Q: What surface does this 64-residue minibinder cover on its target, a plasmid stabilization protein from Geobacteraceae?

Target: MNIRFLEPAQNELDDAFDWYEMEQSGLGHRFLAEIQSALKRITVFPDSCSVIAPGLRRCMTRKFPYILVYGVERDTVIVVAVAHMHRRPRYWQGR

Starting binder: SDEDWEEIMEAFIERLKDIGEIWAEIRKNSGGEKNKELFEILEERVEEFWEEFDEMWEEFEKKQ

Predicted complex (target, then binder):
């Protein structure tokens, strides 16, 4: 299966990566690795995550407190949202 | 507080149900020219959702 991010989800991912890299060099790459690991689990077990609406699911990452909201269209996992479980979206802009 | 977080998560999930309706339309029209337009609408709704969610979170922070 292929993986594709909607623009808002890609922006959240990029901003979170930059945030973690500012905290510590290399931490953003660990964050990305956790996201990739979660996406691999989704592509192998697309029905294993909680349903939030018909055809739309959420999956929690393990080492970072993030939720991936996704759906499957044809043979592609479409990532709709990347959200921090304990902070508002784009929380670094309001610092 | 856990109660404030639960209210925020309930609003988040409820708003995602609205997004799910657009997603269902995309699945009905898979492979059609209308899908590009529907994906653009979906992206706009997700962006609007984040803006609304940020405003709601900001109001909770003021109450803390």
């Amino acid at each position: 299966m292929n993986i594709r991010f909607l623009e808002p989800a890609q922006n959240e991912l990029d901003d979170a990566f930059d945030w973690y890299e500012m905290e510590q060099s290399g931490l953003g790459h660990r964050f990305l690795a956790e996201i990739q690991s979660a996406l691999k689990r989704i592509t192998v077990f697309p029905d294993s995550c909680s349903v939030i609406a018909p055809g739309l699911r959420r999956c929690m990452t393990r080492k970072f407190p993030y939720i991936l909201v996704y759906g499957v269209e044809r043979d592609t996992v479409i990532v709709v949202a990347v959200a921090h479980m304990h902070r508002r979206p784009r929380y670094w802009q309001g610092r | 507080s856990d109660e404030d977080w639960e209210e925020i998560m309930e609003a988040f999930i409820e708003r995602l149900k609205d997004i799910g309706e657009i997603w269902a339309e995309i699945r009905k029209n898979s492979g059609g020219e209308k899908n590009k337009e529907l994906f653009e609408i979906l992206e706009e709704r997700v962006e609007e959702f984040w803006e609304e969610f940020d405003e709601m979170w900001e109001e909770f922070e003021k109450k803390q």

A: Its two helices lie across largely hydrophobic strands, reaching the target's L6 to P8 and an arginine-rich stretch near its C-terminus. All structures and binding changes here are computed predictions, not observations.

Q: Taking the best design so far as the reference, where does the L16→F variant stand in predicted binding?

A: Level with the reference, which stays. In the first helix, L16 rests against target I52 and V69. Phenylalanine keeps V69 and reaches L56 and V80 instead of I52, apparently trading one hydrophobic fit for another.

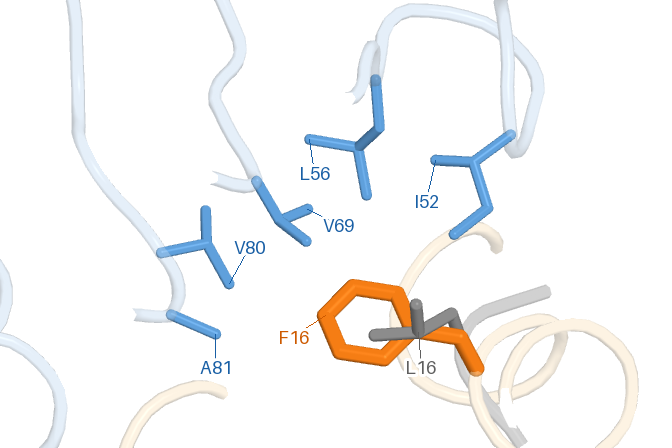
L16→F beside target I52, L56, V69 and V80, with the old side chain gray, the new one orange and target residues blue. Dashes in these pictures mark polar contacts in a single prediction; some don't hold up in repeat predictions, and the text doesn't count them.

Q: Is F12→T with K17→R a predicted upgrade or downgrade?

A: A downgrade. F12 lies against target A83, while K17 only grazes I52 and A53. The variant cannot be placed reliably. Losing the ring may cost hydrophobic cover, but either mutation could be responsible.

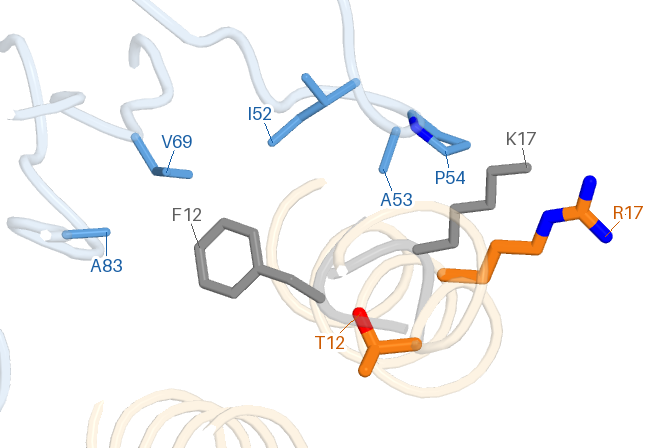
F12→T and K17→R near target I52, A53, V69 and A83.

Q: Does F12→Y with N35→H lose predicted affinity?

A: Yes, and its pose is uncertain. Tyrosine adds a hydroxyl that may be unwelcome by target A83. N35, in the second helix, hardly meets target E73, though its mutation cannot be cleared of blame.

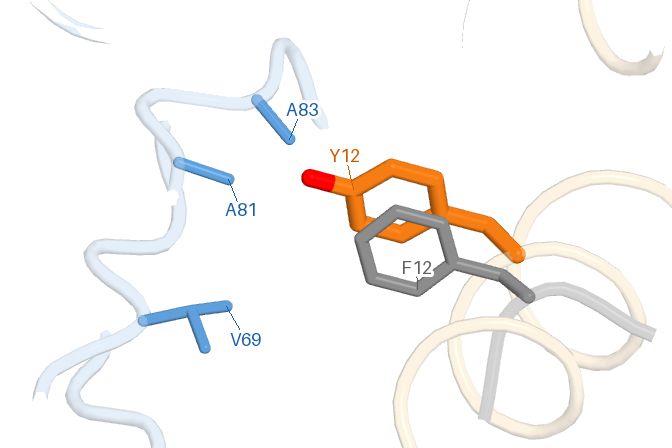
F12→Y near target V69, A81 and A83.

Q: Where does E43→W with W57→E rank?

A: Behind the reference in predicted binding, with no dependable pose. E43 lies against target L6 and P8 and hydrogen-bonds to the E7 backbone; W57 leans on target R88. The pair removes both a hydrogen-bond acceptor and a broad ring, and either loss could matter.

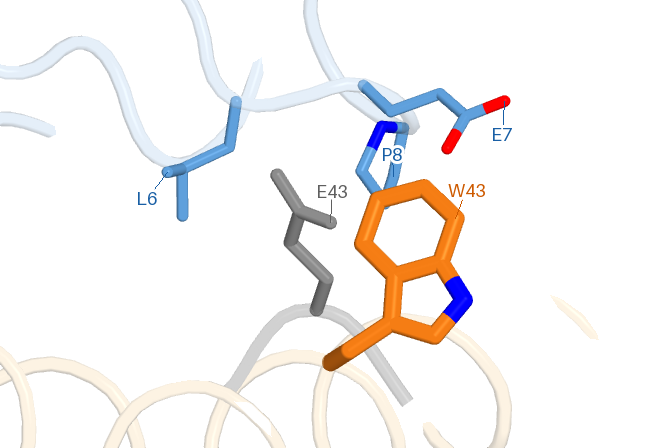
E43→W by target L6, E7 and P8, with the variant laid onto the earlier design's pose.

Q: Is E43→M alone an upgrade or a downgrade?

A: A predicted downgrade, again without a reliable pose. Methionine removes a negative charge near target E7, which sounds helpful, but cannot replace glutamate's backbone hydrogen bond. That bond plausibly outweighs the repulsion.

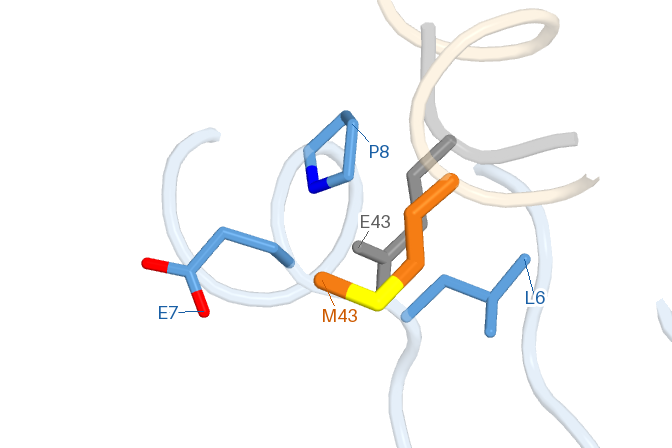
E43→M beside target L6, E7 and P8.

Q: Does W23→E with D54→K lose affinity?

A: Yes, the model expects a loss and cannot settle on a pose. W23 hydrogen-bonds to the target's G55 backbone and nestles among L56, G71, V72, E73 and I78. D54 forms a salt bridge with target R88. Glutamate would leave that pocket underfilled, and lysine would face a like charge, so both are suspects.

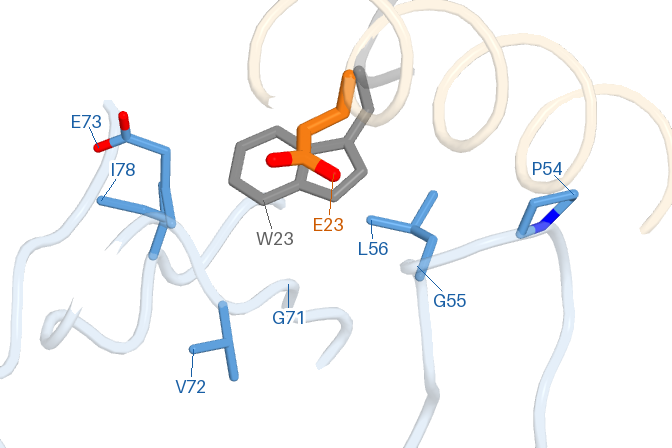
W23→E among target G55, L56, G71, V72, E73 and I78, with the variant laid onto the earlier design's pose.

Q: Where does E43→L with V46→Y stand?

A: Behind the reference, by prediction, and its placement is unclear. Leucine also forfeits the bond to the target's E7 backbone, while tyrosine may crowd target P8, where the smaller V46 sits.

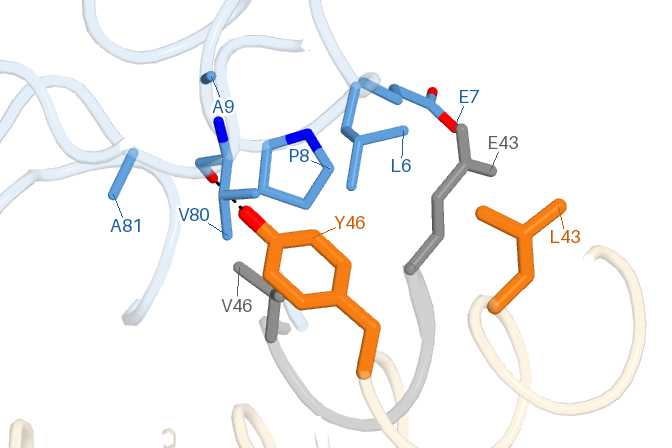
E43→L and V46→Y near target L6, E7, P8, V80 and A81.

Q: Is L16→Y with E61→D an upgrade or a downgrade?

A: A predicted downgrade, with no trustworthy pose. Since phenylalanine is tolerated at 16, tyrosine's hydroxyl may be the problem near target I52 and V69. E61 only brushes target R88, but shortening it is not tested separately.

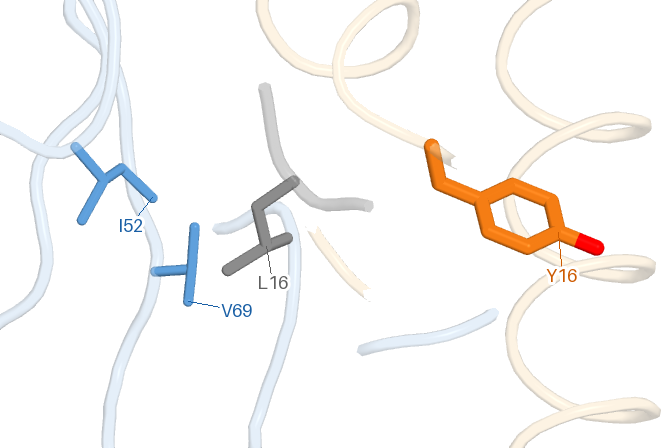
L16→Y near target I52 and V69, with the variant laid onto the earlier design's pose.

Q: Does M9→I with D54→N lose affinity?

A: No, predicted affinity is about preserved, though an uncertain pose makes that tentative. M9 scarcely reaches target I67, and neutral asparagine gives up D54's salt bridge to target R88. That bridge may be dispensable. The reference is still the starting design.

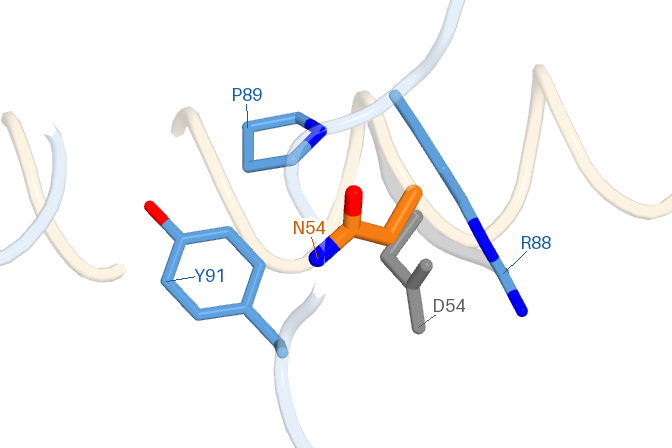
D54→N near target R88, P89 and Y91.

Q: Where does R27→A stand?

A: Level in predicted binding, so it is not kept. R27 only skims target P54, G55 and V72, and alanine makes no lasting contact. Target E73 loses a hydrogen bond from binder S30 but gains contact with binder F39. The arginine seems to contribute little.

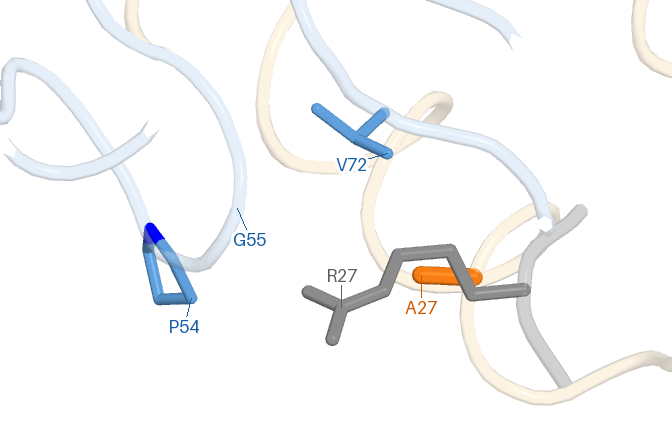
R27→A near target P54, G55 and V72.

Q: Is R27→Q with F53→W an upgrade or a downgrade?

A: A predicted upgrade, and the new reference. Glutamine's amide hydrogen-bonds to the target's V72 backbone, which arginine hardly reached. Tryptophan rests on target P89, as phenylalanine did. Elsewhere, binder W50 gains target V82, W57 gains target H86, and D54 adds a salt bridge to target R95. The credit cannot be divided between the mutations.

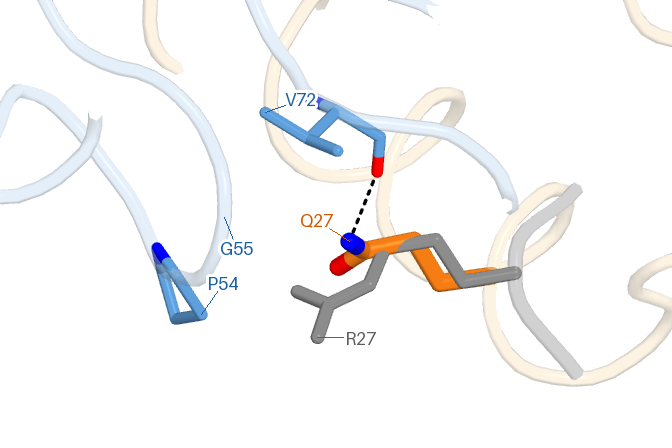
R27→Q near target P54, G55 and V72.

Q: Does Q27→Y with D54→V lose affinity?

A: No, modelled affinity holds, and the reference stays. Tyrosine swaps the backbone hydrogen bond for contact with target G55. Valine gives up salt bridges to target R88 and R95 and touches P89, while binder S30 loses its bond to target E73. New packing may offset the lost polar contacts, or those may be worth little.

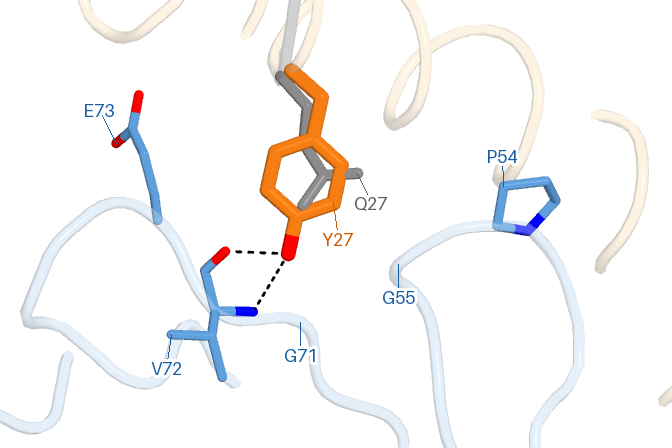
Q27→Y near target P54, G55, V72 and E73.

Q: Where does W50→N stand?

A: Far ahead in predicted binding, and it becomes the reference. In the second helix, W50 lies against target E12, V82, A83 and P89. The much smaller asparagine instead hydrogen-bonds to the target's P8 backbone.

Binder V46 now reaches target V80 and A81, and W23 gains target V80 while losing V72 and E73. Binder W5 loses target H86. The bulky ring may have kept the helices from settling onto the strands, despite its own contacts.

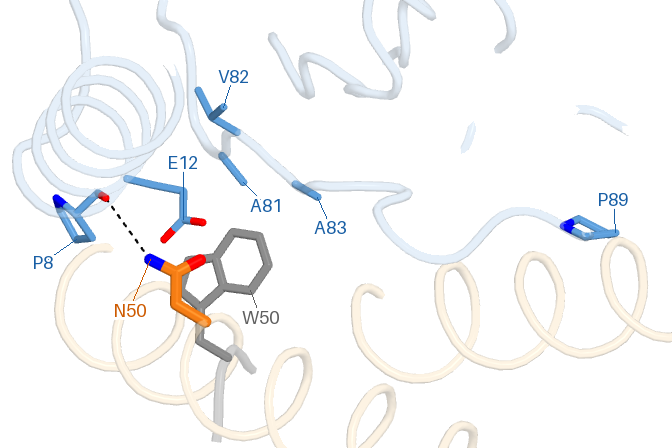
W50→N among target P8, E12, A81, V82, A83 and P89.

Q: Is Q27→L with E61→A an upgrade or a downgrade?

A: Neither; the prediction is a sideways move, and it is not kept. In this reference, Q27 hydrogen-bonds to target E73. Leucine simply rests against that residue, as W23 now does too. Alanine at 61 still touches target R87. Neither polar side chain appears essential.

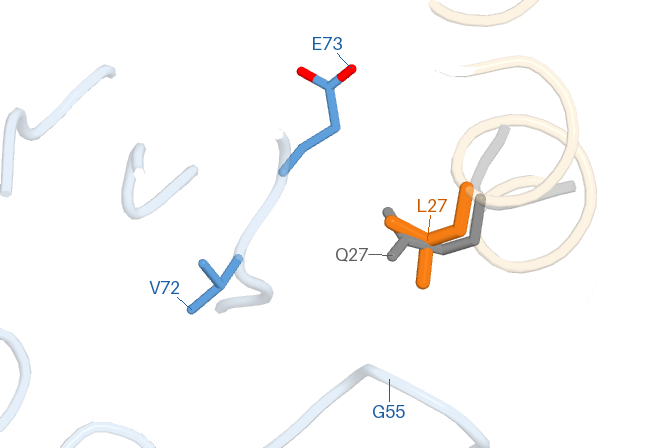
Q27→L near target G55, V72 and E73.

Q: Does L16→V with A24→Q lose affinity?

A: No, predicted affinity is maintained, leaving the reference unchanged. L16 has only slight contact here with target I52 and V69. Valine sits against I52, as binder F12 and I13 now do. Glutamine reaches target P54, where alanine had no stable partner. The contacts do not explain why these additions bring no gain.

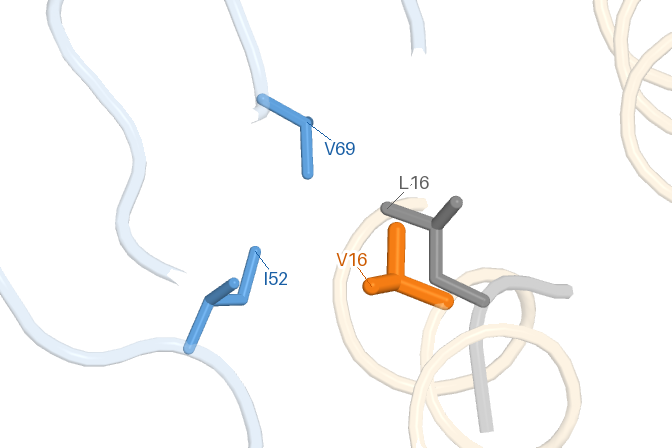
L16→V near target I52 and V69.

Q: Where does W5→Y with W53→L stand?

A: Behind the reference in predicted binding. W5 lies on target M60 and M85; tyrosine instead meets R87, R88 and P89 and hydrogen-bonds to the H86 backbone. W53 covers target H84 and M85 and hydrogen-bonds to the H84 backbone; leucine cannot make that bond and contacts A83 instead.

Despite some new contacts elsewhere, binder M9 loses target R58 and I67, and F12 loses target V69. The two tryptophans may seat this end of the binder, though their separate roles are unresolved.

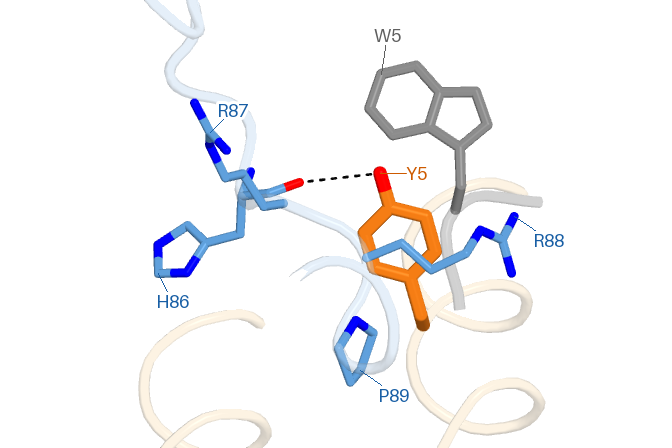
W5→Y near target H86, R87, R88 and P89, with the old binder laid onto the new pose.

Q: Which design is best overall?

A: The one carrying R27→Q, W50→N and F53→W. It is predicted to bind far better than the start, and its modelled interface is confident.

Final binder: SDEDWEEIMEAFIERLKDIGEIWAEIQKNSGGEKNKELFEILEERVEEFNEEWDEMWEEFEKKQ

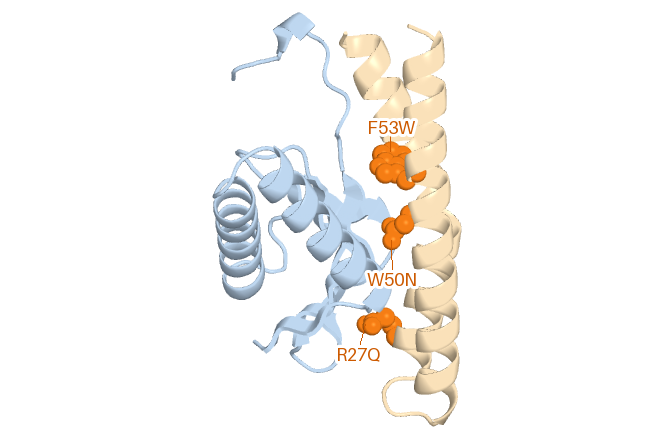
The final complex, with the target pale blue, the binder pale orange and side chains that differ from the start as orange spheres.

Q: What does this target want from a binder?

A: The predictions favor hydrophobic cover over the strands, with hydrogen bonds to exposed backbone around them. Binder W23 fills the pocket by target G55, L56 and I78, F12 covers I67, V69 and A83, and V46 fits against P8, V80 and A81. Binder W5, W53 and W57 surround the target's M85 region. Support for these comes from contacts and paired mutations.

Single mutations give clearer guidance. At binder 50, small, polar asparagine is strongly favored over tryptophan. At 43, glutamate beside target L6 and P8 is favored over methionine, although its backbone bond is absent from the final model.

Binder 27 is permissive, 16 accepts several nonpolar side chains, and salt bridges from 54 seem optional. The predictions argue against bulk at 50 and hydrophobic replacements at 43 and, more tentatively, against hydroxyls at 12 or 16, charge at 23, and shrinking both tryptophans at 5 and 53.